Changes to an antibody Fv against a putative cellobiose-specific phosphotransferase IIB component

The target was a putative cellobiose-specific phosphotransferase enzyme IIB component from the Terrabacteria group, or possibly one domain of it: MKKITLLCAAGMSTSMLVKAMQKAAADENFECEIAAFPTSEAKEKAAGSDVILLGPQVRFQKGKIAELLPGIPVEAIDMRMYGRMDGAGVLKFAREKMNA

The starting Fv, with heavy (H:) and light (L:) chains each numbered sequentially and target residues left unprefixed, was: VH: QVQLVQSGAEVKKPGASVKVSCKASGYNITDYPMNWVRQAPGQGLEWMGLILQKYDITNYAQKLQGRVTMTTDTSTSTAYMELRSLRSDDTAVYYCARLELFGKYDYWGQGTLVTVSS VL: DIQMTQSPSSLSASVGDRVTITCKASQNINDFLGWYQQKPGKAPKRLIYSASKLASGVPSRFSGSGSGTEFTLTISNLQPEDFATYYCQQTFIIPPTFGQGTKLEIK

Co-folded model of the target and the binder:
Amino acid sequence: MKKITLLCAAGMSTSMLVKAMQKAAADENFECEIAAFPTSEAKEKAAGSDVILLGPQVRFQKGKIAELLPGIPVEAIDMRMYGRMDGAGVLKFAREKMNA
Amino acid sequence: QVQLVQSGAEVKKPGASVKVSCKASGYNITDYPMNWVRQAPGQGLEWMGLILQKYDITNYAQKLQGRVTMTTDTSTSTAYMELRSLRSDDTAVYYCARLELFGKYDYWGQGTLVTVSS
Amino acid sequence: DIQMTQSPSSLSASVGDRVTITCKASQNINDFLGWYQQKPGKAPKRLIYSASKLASGVPSRFSGSGSGTEFTLTISNLQPEDFATYYCQQTFIIPPTFGQGTKLEIK
Repeated sequence: MKKITLLCAAGMSTSMLVKAMQKAAADENFECEIAAFPTSEAKEKAAGSDVILLGPQVRFQKGKIAELLPGIPVEAIDMRMYGRMDGAGVLKFAREKMNA
Repeated sequence: QVQLVQSGAEVKKPGASVKVSCKASGYNITDYPMNWVRQAPGQGLEWMGLILQKYDITNYAQKLQGRVTMTTDTSTSTAYMELRSLRSDDTAVYYCARLELFGKYDYWGQGTLVTVSS
Repeated sequence: DIQMTQSPSSLSASVGDRVTITCKASQNINDFLGWYQQKPGKAPKRLIYSASKLASGVPSRFSGSGSGTEFTLTISNLQPEDFATYYCQQTFIIPPTFGQGTKLEIK
């Protein structure tokens, strides 16, 4: 089972994107765990992820997160996908990055 | 082009409900969040919530939880906002809007005045 | 929720003037700040997104600046059509809260 972790500044916008991604994953019959946490919890919560996605609000922390969790792909979510809650688009991006 | 056209003004008594419609043209309403924003007379803008039907997402402002329902009808390309248990401080112009939160485009309906008076 | 506070609440100016409106956020919102113009009886219209980027069709006499918690909208060479109410909005997290507004009146 693949693990996709979103790291965010806070707020409900990321939880809505997680829900959209979960629905997209179900529609595609892709078994995965998708969850979001504050970047302050990254070391504990994102451990063992197949990919880590950063909300646009915290994209500048990419290098720090990659150092904390070496070996896990860390990528920023496209701002337009995030802003419109494009669950399928973000899931596709995550799947491509975990297979790169 | 993208257009949002809202239903006409309404006068209601306290305790009633109102359902404002917003007909969208120029795009598929299931693919973008539809926001609802209201403005009391002489006051500022207040975000009420949003709906994104594609993923069964609704998110309502905390102060309106339990009183508001946002829906869409794909066959008529129409979004709806229903506000129940109306109070006098719900008197406002209600707008639907498709907002690119991180982009250069915004699309607004013309507004619907809802007056709540005893 | 993030509180957005505008100042001043109103100001008077003449055609040709340069005015500045400020907006303060209750916490860091990076550059996720928009500005809207609203004329009486009309829906709002976006002027600025991402703190400093012009929205579609907006004249270059409008400019935005700031990051973090303090932001400004500057209108240079005021025109008669610029007399309106202006709102900031944070787009950092939901709910995307608005400032209380600044009314710009003709002197």

Nothing was tested at the bench, and all structures and effects on binding are computed predictions.

Trial 1. H:D31->S + L:I93->N was predicted to strengthen binding relative to the starting Fv. In CDR-L3, L:I93 had simply rested against G11. The asparagine formed hydrogen bonds to the backbone of G11 and S13 and packed against M12. An amide suits such a loop, where exposed main-chain groups offer polar partners that an isoleucine side chain cannot use. In CDR-H1, H:D31 had only grazed R84, and the serine held no lasting contact. Elsewhere, H:L101 came to lie against G83. The new hydrogen bonds were a plausible source of the gain, although the two changes were not tested apart. Both were carried forward, and this variant became the reference, the best design so far.

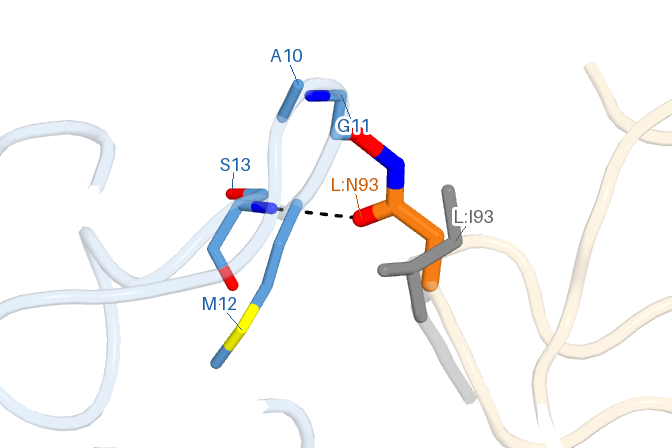
L:I93->N beside target residues A10, G11, M12 and S13, with the old side chain gray, the new one orange and the target blue. Each close-up shows one of several predicted models, with close polar atoms joined by dashes; the description keeps to bonds found in a majority of the models.

Trial 2. H:Y55->F was predicted to weaken binding. The tyrosine, in CDR-H2, had packed against A20, K23, D86 and G87 while hydrogen bonding to the backbone of G87 and A88, at the start of a helix. Phenylalanine preserved the packing and extended it to A88, but without the hydroxyl the hydrogen bonds were gone. H:D56 gained a salt bridge to K23 and L:I94 reached M12, whereas the light chain lost contacts with P56 and Q57. The result suggested that the site needed the polar tip as well as the ring. The reference was kept.

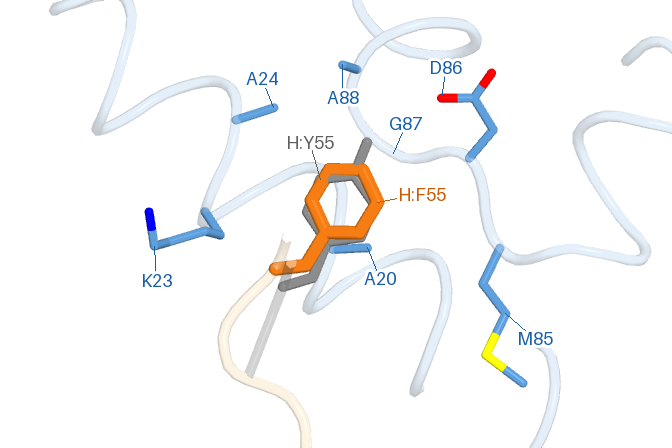
H:Y55->F with A20, K23, A24 and the target segment from M85 to A88.

Trial 3. With H:L52->W, binding was predicted to diminish sharply. The leucine, also in CDR-H2, had made a nonpolar contact with M85, a target side chain it shared with H:P33 and H:L50. The variant could not be placed on the target with confidence, so its contacts could not be read. An indole may have been too large for the space around the methionine. The leucine stayed.

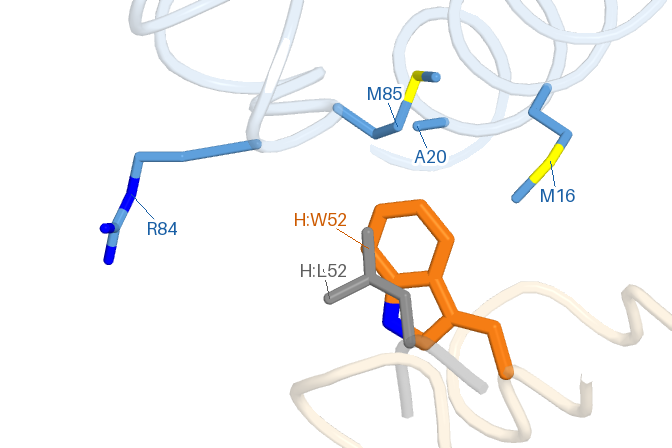
H:L52->W among target residues M16, A20, R84 and M85.

Trial 4. The pair H:D56->T + L:F32->T was predicted to diminish binding. H:D56 had hydrogen bonded to K19 through its own backbone, while the threonine made no persistent contact. In CDR-L1, L:F32 had covered P56 and Q57, and the smaller threonine reached only Q57. L:N93 also lost its bond to G11 and its packing on M12. Each position had given something up, so the loss could not be assigned to either, and neither change was retained.

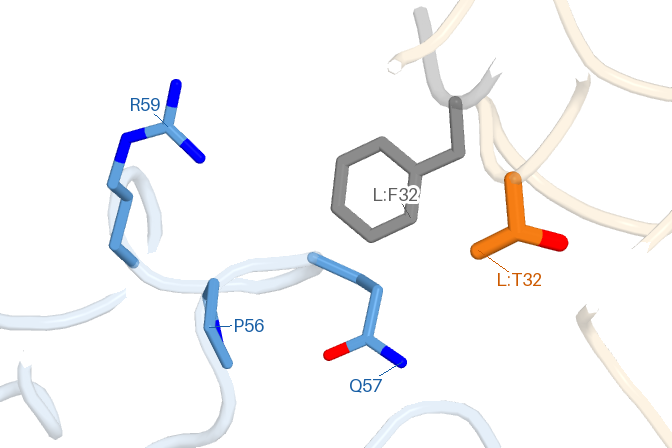
L:F32->T next to target residues P56, Q57 and R59.

Trial 5. H:Y55->M was predicted to weaken binding greatly. No reliable model of the complex emerged. Methionine is long and nonpolar, but it has neither the flat ring that had lain against A20 and K23 nor a hydroxyl for the backbone of G87 and A88. Removing both features probably cost more than removing the hydroxyl alone. The reference stood.

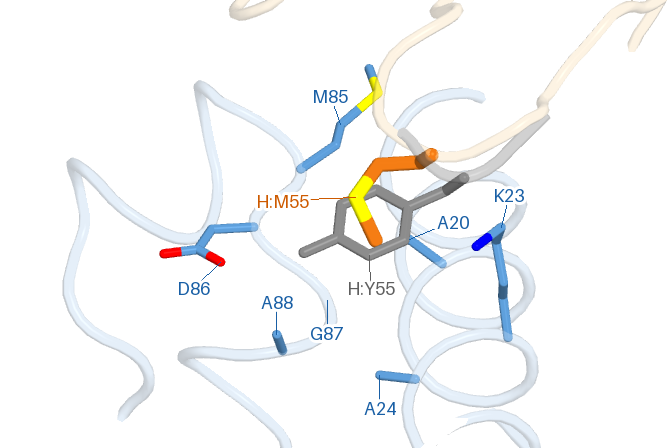
H:Y55->M with target residues A20, K23, A24, M85, D86, G87 and A88.

Trial 6. Binding was predicted to weaken after H:D56->W. The tryptophan packed against K23, as aromatic rings often do along a lysine's aliphatic stem, but the backbone hydrogen bond to K19 disappeared. L:N93 also lost its bond to S13. Threonine had likewise failed to keep the K19 bond, which hinted that aspartate helped position the main chain here. Its negative charge may also have suited the neighboring target lysines. The change was dropped.

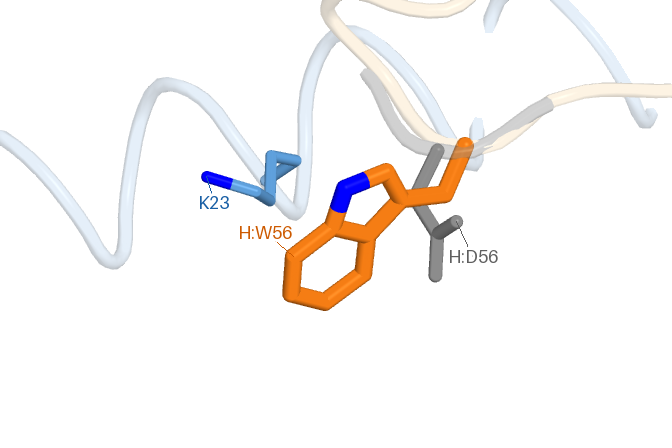
H:D56->W beside target residue K23.

Trial 7. L:F32->Y was predicted to diminish binding. Although only a hydroxyl had been added, the ring left P56 and Q57 and packed on A9 and G11 instead. Its neighbors were disturbed too: L:N30 lost its hydrogen bond to the Q57 backbone, L:F92 its contact with A9, and L:N93 its bond to G11. The original site apparently accommodated a plain phenyl ring better than one with a polar extension. Phenylalanine was retained.

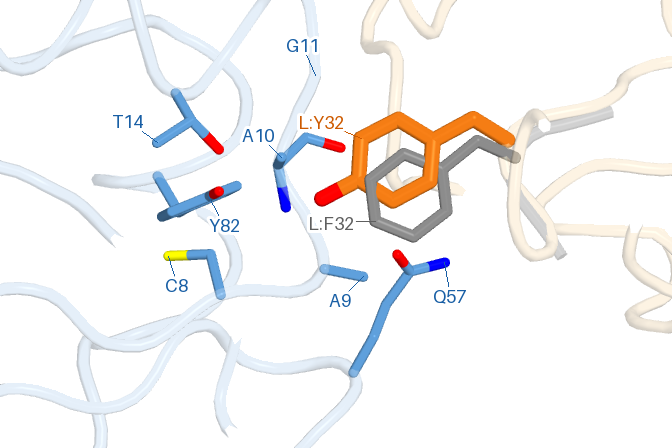
L:F32->Y near target residues C8 to G11, T14, Q57 and Y82, with the old binder overlaid on the new pose.

Trial 8. H:L50->W was predicted to weaken binding. At this CDR-H2 position, leucine and tryptophan touched the same partners, M16 and M85, so the larger ring reached nothing new. Meanwhile H:Y55 lost contact with D86, L:F32 with P56, and L:N30 with the Q57 backbone. Losses spread over both chains suggested that the added bulk had shifted the Fv on the target. The reference was unchanged.

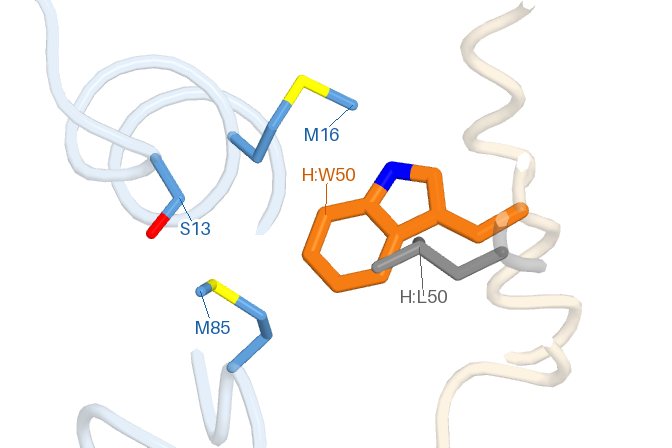
H:L50->W with target residues S13, M16 and M85.

Trial 9. For H:Y55->S, the prediction was that binding would weaken. Serine touched only A20, giving up the packing on K23, D86 and G87 and the hydrogen bonds to G87 and A88. L:N93 also let go of G11, M12 and S13. A hydroxyl on so short a side chain presumably could not span the distance that tyrosine had covered. The contacts did not explain why serine fared less badly than methionine. Tyrosine remained.

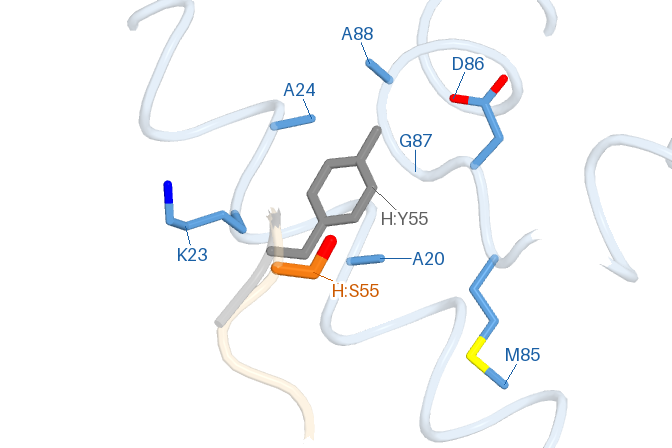
H:Y55->S facing A20, K23, A24 and residues M85 to A88 of the target.

Trial 10. H:P33->W was predicted to diminish binding. The compact proline in CDR-H1 had packed against both R84 and M85, whereas tryptophan kept only M85. L:I94 gained a contact with M12, but L:N93 lost its bond to G11. A large side chain again seemed a poor match for the surroundings of M85, and the loss of proline's restraint on the loop may have contributed. The change was not adopted.

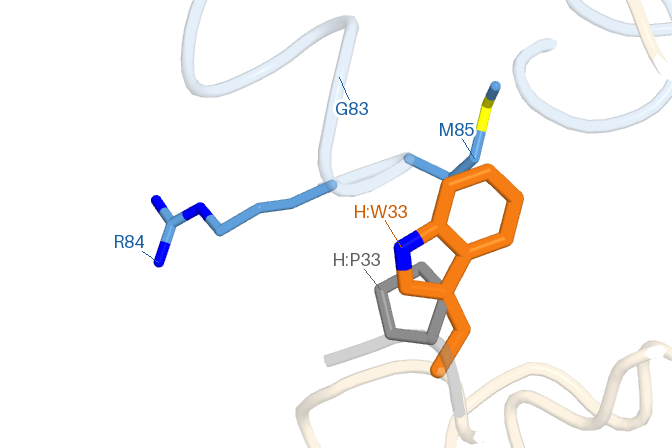
H:P33->W beside target residues G83, R84 and M85.

Trial 11. H:L101->R was predicted to boost binding. In CDR-H3, the arginine packed against G83 just as the leucine had, with no new salt bridge or hydrogen bond. H:L50 actually lost its contact with M16, and L:N93 lost its bond to G11 and its packing on M12. Arginine can supply a nonpolar stem while leaving its charged end in water, but the contacts did not account for the improvement. This variant became the reference.

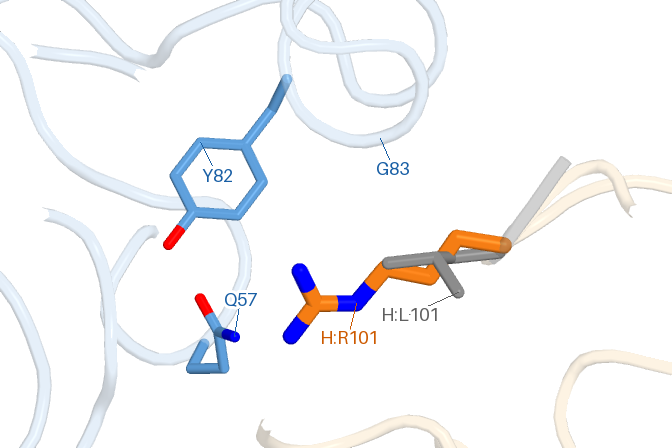
H:L101->R with target residues Q57, Y82 and G83.

Trial 12. H:F102->P was predicted to weaken binding severely. The phenylalanine in CDR-H3 had spread across P56, M79, Y82 and G83, a largely nonpolar patch well suited to an aromatic ring. Proline touched only Y82. The adjacent H:R101 came away from G83, although H:L50 regained M16. The loss probably reflected the missing ring, perhaps compounded by proline's constraint on the loop backbone. The reference was kept.

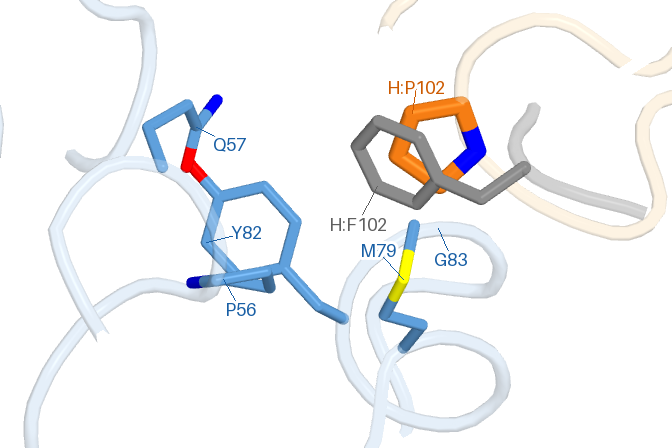
H:F102->P against target residues P56, Q57, M79, Y82 and G83.

Trial 13. Binding was predicted to diminish with L:F32->W. In the current reference, the phenylalanine lay against P56, Q57 and M79. Tryptophan held P56 and Q57 but exchanged M79 for Y82, while H:F102 lost P56 and L:N30 lost its bond to Q57. The indole may have intruded on the patch shared with H:F102. Together with the threonine and tyrosine variants, this pointed to a site matched closely to phenylalanine, which stayed.

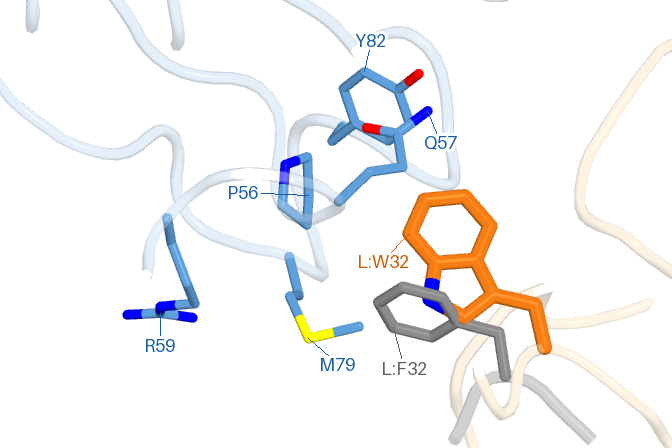
L:F32->W among target residues P56, Q57, R59, M79 and Y82.

Trial 14. L:N30->S was predicted to leave binding essentially unchanged. The asparagine in CDR-L1 had hydrogen bonded to the Q57 backbone, and the shorter serine made no stable contact. H:F102 also slipped off P56. The bond therefore seemed to contribute little by itself, as can happen when water is able to replace a polar partner. With no advantage shown, the reference stood.

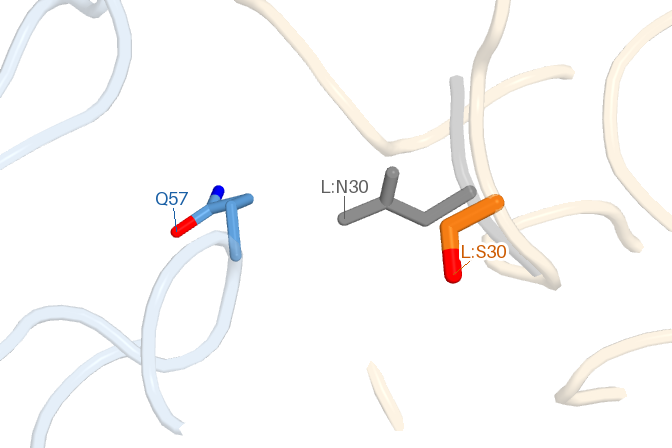
L:N30->S near target residue Q57.

Trial 15. H:Y55->R + L:N93->M was predicted to diminish binding drastically, and the variant had no trustworthy placement on the target. Arginine replaced the tyrosine ring and would have brought a positive charge close to K23. Methionine removed the amide of L:N93, although in this reference that residue only brushed G11. The earlier results at H:Y55 made that position the likelier cause, but the trial did not separate the two. Both changes were discarded.

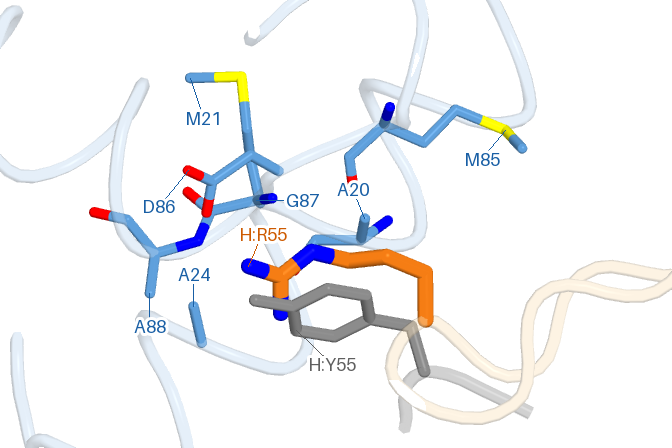
H:Y55->R near target residues A20, M21, A24 and M85 to A88, with the variant overlaid on the earlier design's pose.

Trial 16. Together, H:R101->S + L:I94->F were predicted to weaken binding. The serine traded packing on G83 for a hydrogen bond to S13. In CDR-L3, the phenylalanine kept the isoleucine's contact with M16 and added M12. H:D56 formed a salt bridge with K23, L:F92 reached A10 and L:P96 reached M12. Against these gains, H:F102 lost G83, L:F32 lost P56 and L:N30 lost its bond to Q57. The Fv seemed to have moved toward the M12 loop at the expense of the patch under its aromatic rings. Neither change could be blamed alone, and neither was kept.

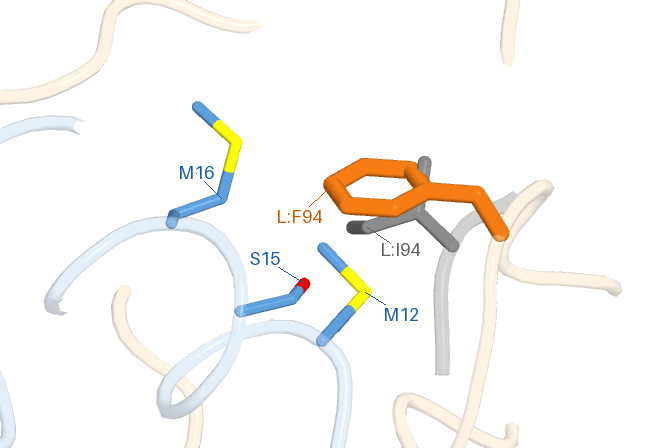
L:I94->F with target residues M12, S15 and M16, the old binder overlaid on the new pose.

Trial 17. L:N30->Q was predicted to strengthen binding. Glutamine, a methylene longer than asparagine, kept the hydrogen bond to the Q57 backbone. L:N93 recovered its bond to G11 and its packing on M12, and L:F92 also settled against M12, though H:F102 lost P56. Since serine had dispensed with the Q57 bond at no evident cost, the bond alone was an unlikely explanation. The longer link may instead have let CDR-L3 seat better while Q57 remained engaged. The change was carried forward.

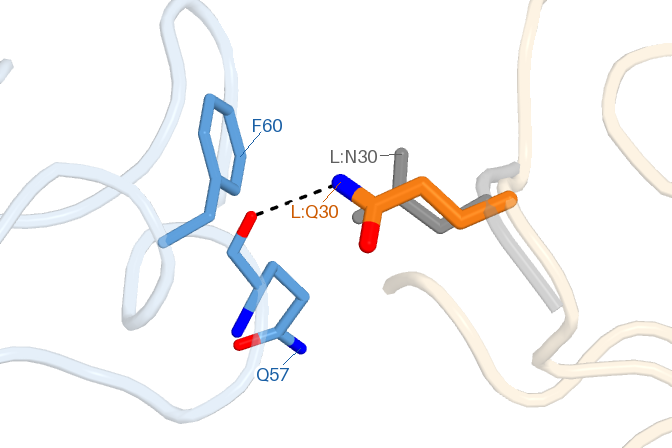
L:N30->Q beside target residues Q57 and F60.

The best design overall carried H:D31->S + H:L101->R + L:N30->Q + L:I93->N. It was predicted to bind far more strongly than the starting Fv, with a confidently modelled interface in which the backbone of H:S31 also hydrogen bonded to R84. Its sequence was: VH: QVQLVQSGAEVKKPGASVKVSCKASGYNITSYPMNWVRQAPGQGLEWMGLILQKYDITNYAQKLQGRVTMTTDTSTSTAYMELRSLRSDDTAVYYCARLERFGKYDYWGQGTLVTVSS VL: DIQMTQSPSSLSASVGDRVTITCKASQNIQDFLGWYQQKPGKAPKRLIYSASKLASGVPSRFSGSGSGTEFTLTISNLQPEDFATYYCQQTFNIPPTFGQGTKLEIK

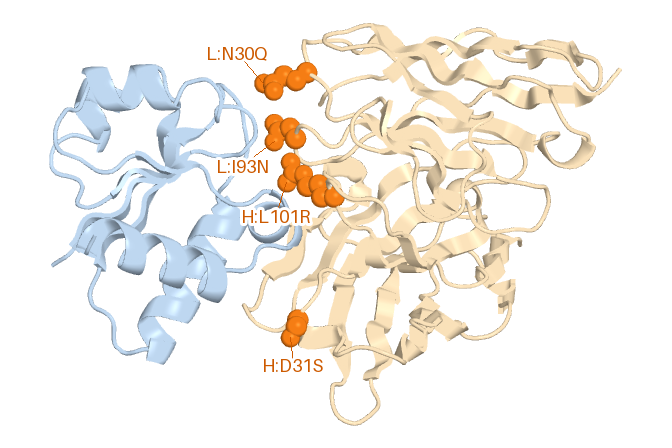
The whole final complex, with the target pale blue, the binder pale orange and the side chains that differ from the start as orange spheres.

The predictions favored a binder that combined closely fitted packing with hydrogen bonds to the target's backbone. H:Y55 needed both its ring, for A20 and K23, and its hydroxyl, for G87 and A88. Phenylalanines were preferred at H:F102 and L:F32, over the patch formed by P56, Q57, M79, Y82 and G83. Around M85, the compact nonpolar side chains of H:P33, H:L50 and H:L52 were favored, and H:D56 was best left beside K19 and K23. Amides suited the target's loops, with L:Q30 at Q57 and L:N93 at G11 and S13, although the latter was introduced only alongside H:S31. H:R101 was preferred to leucine for reasons the contacts left open. The predictions argued against tryptophan at every position where it was tried, against replacing H:Y55 or H:F102, and against adding contacts at one part of the interface while loosening the established ones at another.